# Side-chain requirements of a nanobody against a Hamiltosporidium helix-turn-helix protein

How can a binder grip a surface where greasy and charged side chains lie side by side? On this HTH cro/C1-type domain-containing protein from Hamiltosporidium, the site pairs a helix bearing isoleucine and valine with a neighbouring loop, and both are studded with long, charged residues. A partner has to shield nonpolar carbon from water without stranding a charge or a backbone polar group.

Target sequence: MPSDFDTKKVVLTKKIPSKPKEIKEEGETEKDFVGKEIGRIIAVKREEKKMTQKQLATRISKPSSLVSEWEHGIAVYDDKIADKFEKVLGIKIKRSNNRK

Starting nanobody sequence: QVQLVESGGGSVQAGGSLRLSCAASGTISSIDDLGWFRQAPGKEREGVAALSTLLDTTYYADSVKGRFTVSLDNAKNTVYLQMNSLKPEDTALYYCAATKYLLVDPLAPEDYDYWGQGTQVTVSA

Modelled complex:
Amino acid sequence: MPSDFDTKKVVLTKKIPSKPKEIKEEGETEKDFVGKEIGRIIAVKREEKKMTQKQLATRISKPSSLVSEWEHGIAVYDDKIADKFEKVLGIKIKRSNNRK
Amino acid sequence: QVQLVESGGGSVQAGGSLRLSCAASGTISSIDDLGWFRQAPGKEREGVAALSTLLDTTYYADSVKGRFTVSLDNAKNTVYLQMNSLKPEDTALYYCAATKYLLVDPLAPEDYDYWGQGTQVTVSA
């Protein structure tokens, strides 16, 4: 992991060790979280298009915190939000069984 | 428009090796995911191996892990499938496919936009 990325002294963005945010109780087994694979796809494609998280959030009309939560895989999955990412970034992340 | 042309198929005895090639041409700079698929008689088309260039990641069906290797030669715009330790169950028509999308499931054939005509692989016992 590139741990030498600070400019002023911030090591928030790439160090994704575990960070449990207690916003979501994780007791239910069937929670449909975005997950790390989808989060990485969003981040990689956003960076390839040279967009900040804030710029992407503006393009999908959502708060930048939502983009961050999706990129870290900790958001609850939502088809409508996934669709917005797909259209702006040119990715396919929607669950294949949800295409009816 | 992207064109894909497979080659390298043929007949081989079980335990043998083959190397398939897929030459890509056209507007290939927009392609993010590339894959190999196969269809045996009476079966549905299935993903065999795939490569996501932006993620630098390869994917394999469980049935071929450790035996098949997918790779890309950027200078020749050619995707390869090295198939070792071939089994009669690997007999199928093999297709190369490409898409402009970065996929969460690169082995799913329904997400691919461009397809080659296929090359036959036959593995005799």

Numbering runs sequentially along each chain and follows no antibody scheme. All structures and binding effects described here come from computation, not experiment.

In the starting model, the nanobody's CDR3 lies along the target loop from Gly90 to Ile93, hydrogen bonding backbone to backbone and reaching Ile41 on the helix. CDR2 meets that helix at Arg40, Val44 and Glu48, while CDR1 Asp32 forms a salt bridge with target Lys45. Each variant is built on, and compared with, the best design so far, called the working design.

## L54M

L54M, in CDR2, is predicted to weaken binding greatly. Leu54 rests against target Glu48, whereas the methionine variant cannot be placed on the target with confidence. Both residues are nonpolar, so the compact, branched shape of leucine may matter more than hydrophobicity alone.

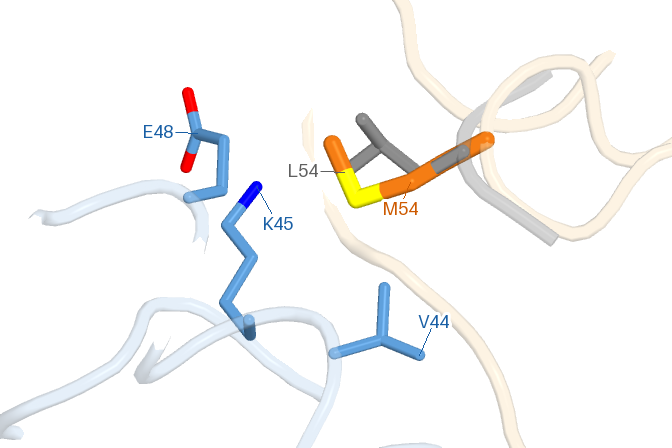
L54M beside target Val44, Lys45 and Glu48, with the old side chain in gray, the new one in orange and target residues in blue. These views use one predicted model apiece and draw its polar contacts as dashes; the text counts only contacts that most of the models share.

## Y101N

The CDR3 replacement Y101N is predicted to stabilize the complex. Asparagine touches the same target residues as tyrosine, Gly90, Ile91 and Lys92, so the aromatic ring appears dispensable. Binder Asp111 also comes to lie against Lys92, which suggests that the smaller residue lets CDR3 settle more closely. Y101N enters the working design.

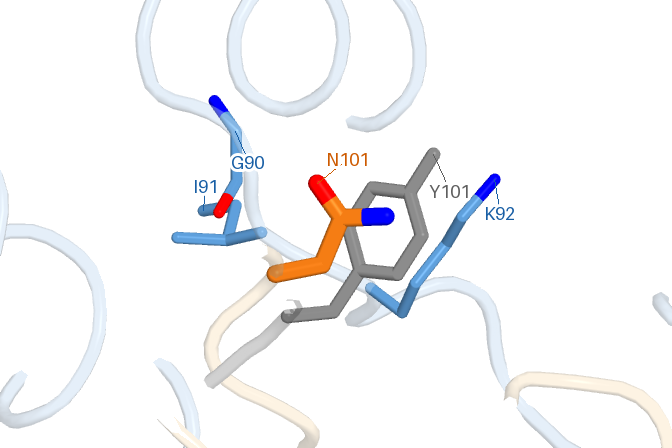
Y101N with target Gly90, Ile91 and Lys92.

## L103I

For L103I, also in CDR3, the predicted effect is strongly deleterious. Leu103 lies against target Lys92, whose long hydrocarbon stem offers a nonpolar surface, but isoleucine yields no reliable model of the complex. Moving the branch point next to the backbone may disturb the fit or the shape of CDR3. Leucine stays.

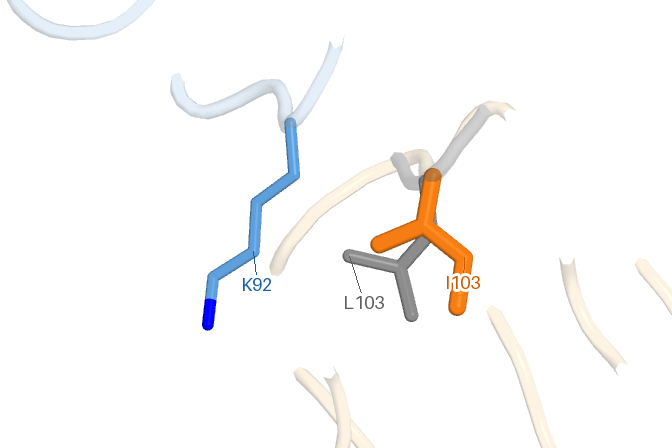
L103I next to target Lys92.

## L55G

L55G is predicted to destabilize the complex severely. In CDR2, Leu55 covers target Arg40 and Val44; with glycine, the binding geometry becomes uncertain. The replacement removes the whole side chain and frees the backbone, probably leaving this part of the helix uncovered.

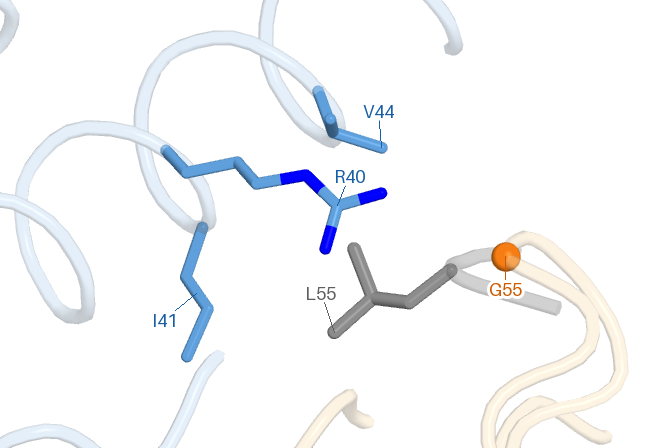
L55G, laid onto the earlier pose, with target Arg40, Ile41 and Val44.

## L102E

A large loss of binding strength is predicted for L102E. Leu102 of CDR3 sits on target Ile41 while its backbone hydrogen bonds to Gly90 and Lys92. The glutamate variant finds no dependable position. Although lysines are nearby, a carboxylate against isoleucine would likely give up its water with little in return.

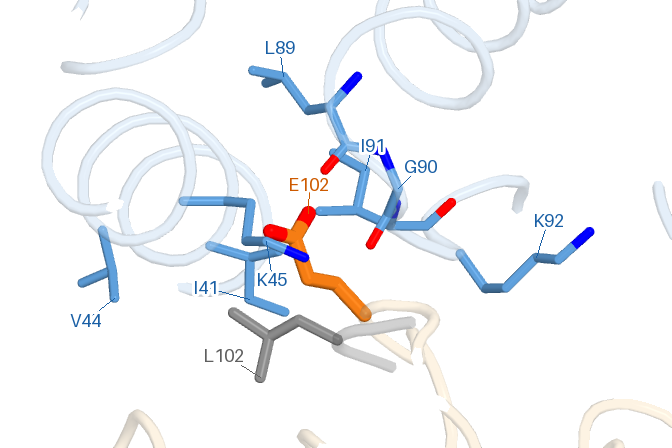
L102E, laid onto the earlier pose, near target Ile41, Val44, Lys45 and Leu89 to Lys92.

## L103Q

L103Q is predicted to weaken binding sharply. Leucine's contact with target Lys92 gives way to an arrangement too uncertain to interpret. Glutamine is unbranched near the backbone, so the branching of isoleucine cannot be the only difficulty at this position; here the polar amide may be a poor partner for the lysine stem.

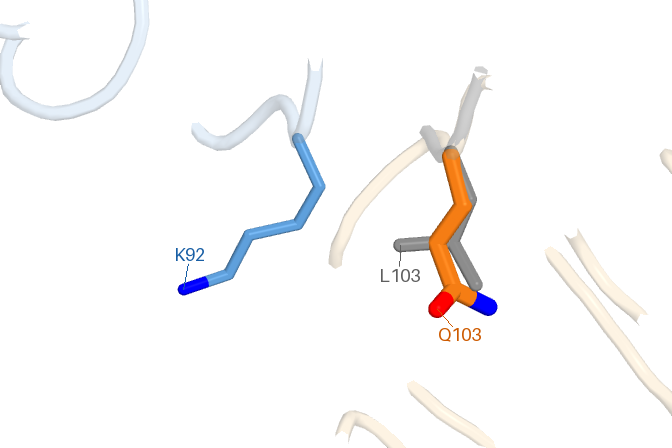
L103Q next to target Lys92.

## D105E

Lengthening a CDR3 acid by D105E is predicted to be beneficial. Asp105 has no lasting contact with the target, but Glu105 lies against Arg95 and Ser96 and hydrogen bonds to Ser96, including its backbone. Binder Val104 also gains contact with Arg95, while Asp111 leaves Lys92. The extra methylene apparently brings the same charge within reach of polar partners. The working design becomes Y101N+D105E.

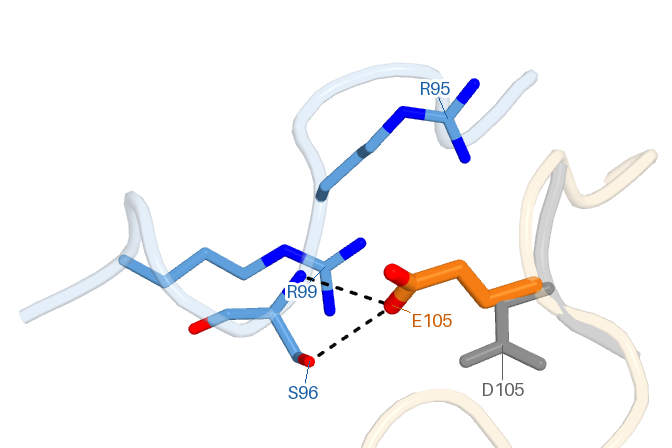
D105E with target Arg95, Ser96 and Arg99.

## T57D

T57D, in CDR2, is predicted to be highly deleterious. Thr57 only grazes target Arg40, and an acid might seem a natural partner for that arginine. Instead, Asp57 forms a salt bridge with target Lys84, outside the original site. This points to a shifted binding mode, for which the new ion pair evidently does not compensate. Threonine is retained.

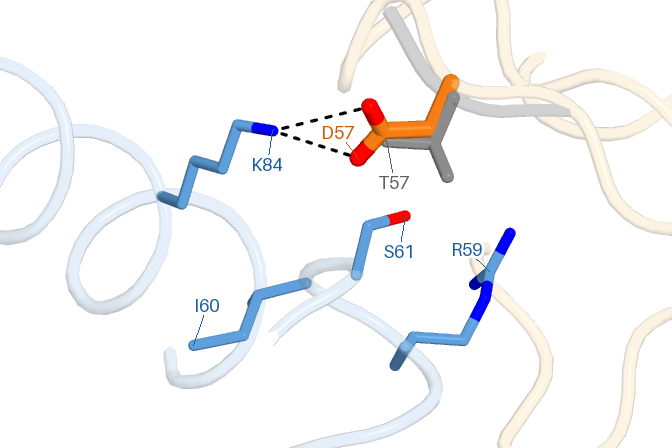
T57D near target Arg59, Ile60, Ser61 and Lys84, with the old binder laid onto the new pose.

## L54N

With L54N, the complex is predicted to be greatly destabilized. Leu54, which now rests against target Lys45 as well as Glu48, gives way to an asparagine that hydrogen bonds to Glu48. Binder Asp32 ends up close to the like charge of Glu48, and Val104 loses target Arg95. The hydrogen bond seems poor payment for lost packing and added repulsion.

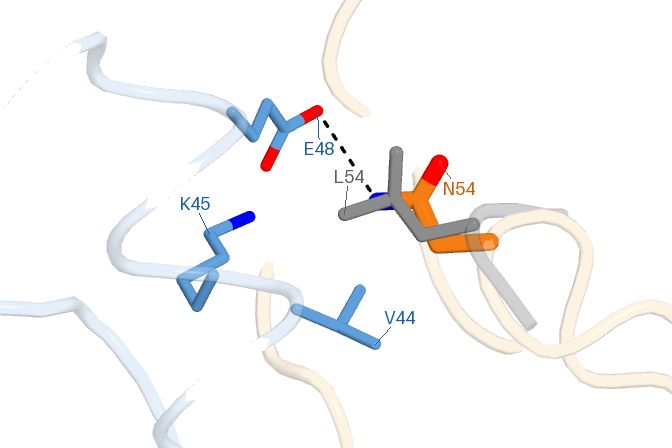
L54N beside target Val44, Lys45 and Glu48.

## L54F

L54F is predicted to weaken binding drastically. Where leucine fits against target Lys45 and Glu48, phenylalanine leaves the nanobody without a well-defined placement. A flexible chain, a small amide and now an aromatic ring all do worse, implying that position 54 depends on shape as well as nonpolar character.

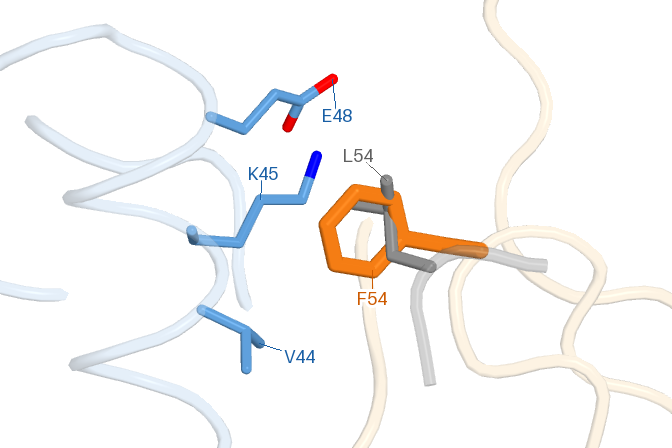
L54F beside target Val44, Lys45 and Glu48.

## L103P

A severe destabilization of the complex is predicted for L103P. No trustworthy model emerges to replace the one in which Leu103 leans on target Lys92. Proline shortens the side chain and constrains the backbone between binder residues 102 and 104, which both hydrogen bond to the target loop, so it may distort that pairing.

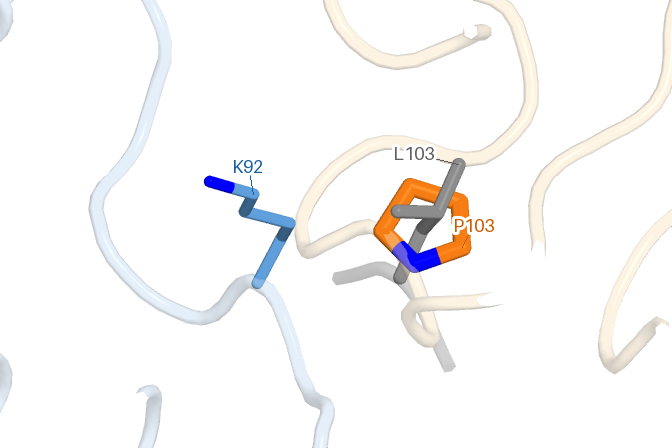
L103P, laid onto the earlier pose, with target Lys92.

## L102M

L102M is predicted to weaken binding, though less than glutamate at this position. Methionine preserves the contact with target Ile41 and the backbone hydrogen bonds to Gly90 and Lys92, and extends to Val44 and Lys45. However, binder Leu54 loses Lys45. The longer chain may intrude where CDR2 sits, so its wider reach brings no net advantage, and Leu102 remains.

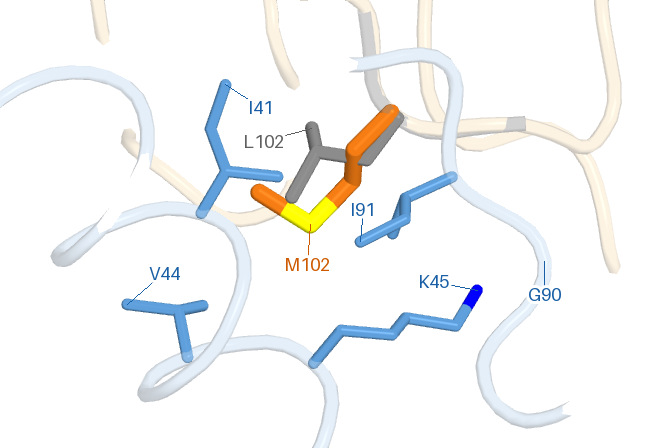
L102M among target Ile41, Val44, Lys45, Gly90 and Ile91.

## L55W

The predicted effect of L55W is deleterious, and large. Leucine's fit over target Arg40 and Val44 is lost to a complex that cannot be modelled with assurance. Tryptophan can stack against arginine in other settings, but its indole is probably too bulky for the space between CDR2 and this helix.

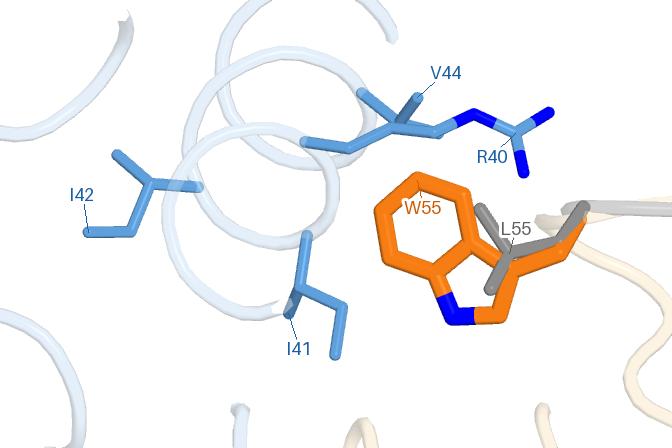
L55W, laid onto the earlier pose, with target Arg40, Ile41, Ile42 and Val44.

## L102I

L102I is predicted to destabilize the complex substantially. Isoleucine still touches target Ile41 and adds Lys45, but the backbone hydrogen bond to Gly90 disappears while pairing with Lys92 persists. As with methionine, binder Leu54 loses Lys45. Branching beside the backbone may pull CDR3 out of alignment, which would explain why this isomer fares worse than methionine.

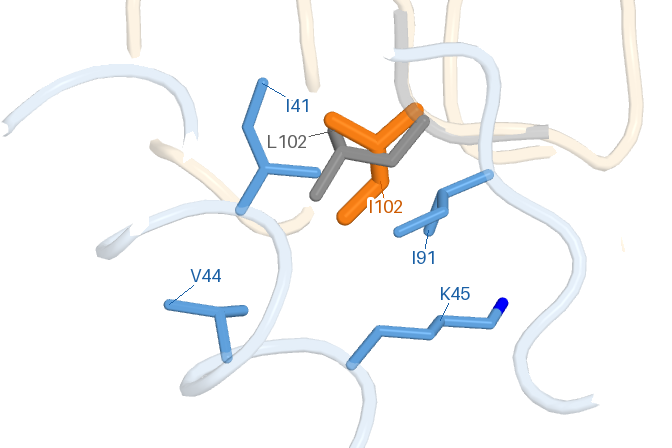
L102I near target Ile41, Val44, Lys45 and Ile91, with the old binder laid onto the new pose.

## L55F

Binding is predicted to weaken considerably with L55F. The ring keeps leucine's contacts with target Arg40 and Val44 and adds Ile41, but packing suffers elsewhere: binder Leu54 loses Lys45, Val104 loses Arg95, and Glu105 no longer nestles against Ser96. The larger residue seems to lever the nanobody out of position. Taken with glycine and tryptophan, this suggests a narrow size range at position 55.

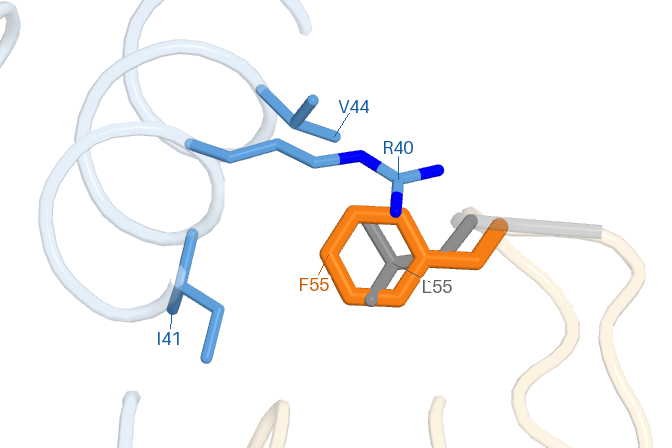
L55F with target Arg40, Ile41 and Val44.

## E110D

Shortening a CDR3 acid by E110D is predicted to be strongly deleterious. Glu110 merely brushes target Ser96 and Arg99, and Asp110 has no persistent target contact. So faint a loss does not explain so large an effect; a role in shaping CDR3 is possible but unproven. Glutamate is kept.

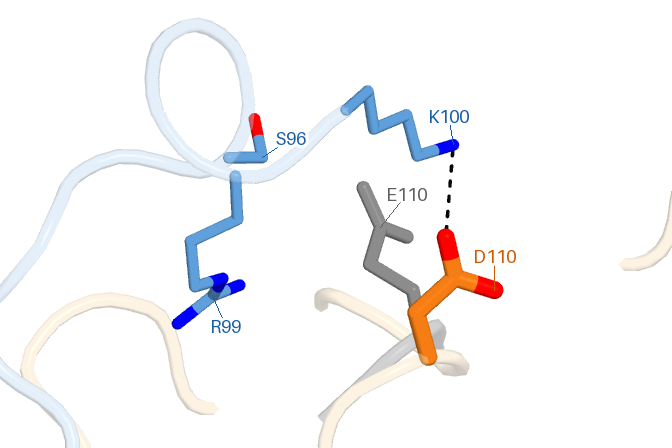
E110D near target Ser96, Arg99 and Lys100.

## V104L

V104L, in CDR3, is predicted to strengthen binding. Val104 touches target Ile41, Ile93 and Arg95 and hydrogen bonds to Lys92 through the backbone. Leucine keeps all of this and reaches Glu37 and Ile38, while binder Asp111 regains contact with Lys92. The added carbon appears to fill spare room between the target's helix and loop. V104L joins the working design.

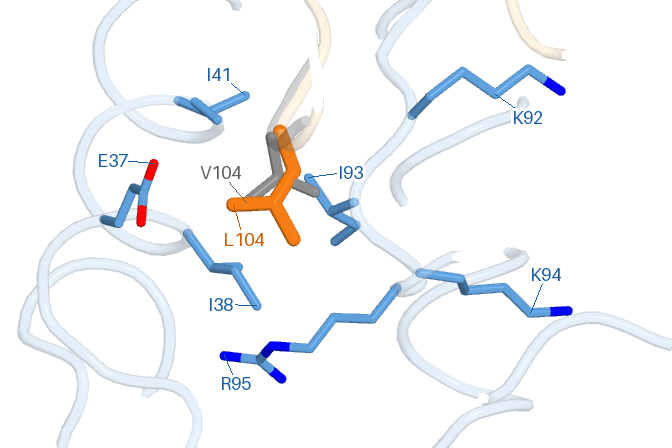
V104L among target Glu37, Ile38, Ile41 and Lys92 to Arg95.

## L103Y

L103Y is predicted to weaken binding profoundly. Leu103 lies along target Lys92, but with tyrosine no credible arrangement of the partners is found. Isoleucine, glutamine, proline and tyrosine differ widely yet share this outcome. The contact with Lys92 hardly accounts for such strictness, and leucine may also support the conformation of CDR3.

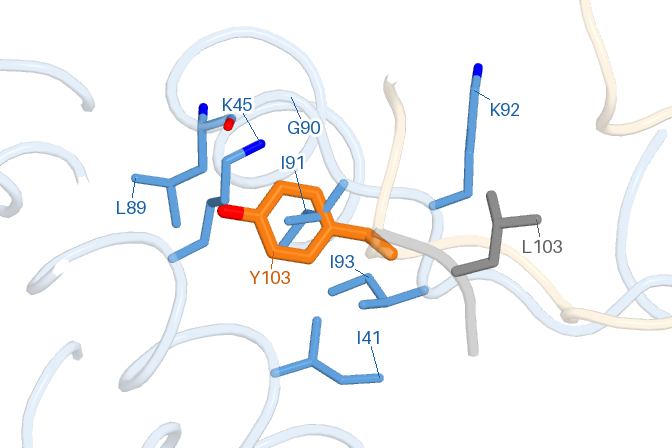
L103Y, laid onto the earlier pose, near target Ile41, Lys45 and Leu89 to Ile93.

## The resulting design

The best design overall is Y101N+V104L+D105E, which is predicted to bind far more strongly than the starting nanobody. Its interface is modelled with confidence and also includes a salt bridge between binder Asp111 and target Arg99.

Final sequence: QVQLVESGGGSVQAGGSLRLSCAASGTISSIDDLGWFRQAPGKEREGVAALSTLLDTTYYADSVKGRFTVSLDNAKNTVYLQMNSLKPEDTALYYCAATKNLLLEPLAPEDYDYWGQGTQVTVSA

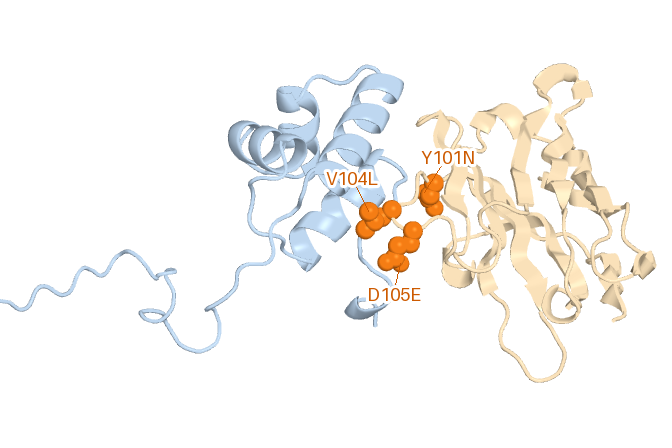
The whole final complex, with the target in pale blue, the binder in pale orange and side chains that differ from the start as orange spheres.

## What this target asks of a binder

The predictions favor a nonpolar core of closely fitted leucines. Binder Leu54 lies against target Lys45 and Glu48, Leu55 against Arg40 and Val44, Leu102 against Ile41, and Leu103 against Lys92, and each is preferred to every alternative tried. Position 104 has room for leucine in place of valine, bridging the target's Ile38, Ile41 and Ile93. Along this core, the backbones of binder residues 102 and 104 pair with the target loop at Gly90 and Lys92.

At the rim, the models favor polar residues of suitable length: a compact asparagine at 101, a glutamate at 105 that reaches target Ser96, and glutamate over aspartate at 110. Binder Asp32 and Asp111 pair with target Lys45 and Arg99, although neither is varied here.

The same predictions argue against aromatic rings at 54, 55 and 103, polar residues at 54, 102 and 103, and an acid at 57. They also disfavor glycine at 55, proline at 103, and even mild exchanges of leucine for methionine (54, 102) or isoleucine (102, 103). On this surface, a new contact is expected to help only when the existing packing and backbone pairing largely survive it.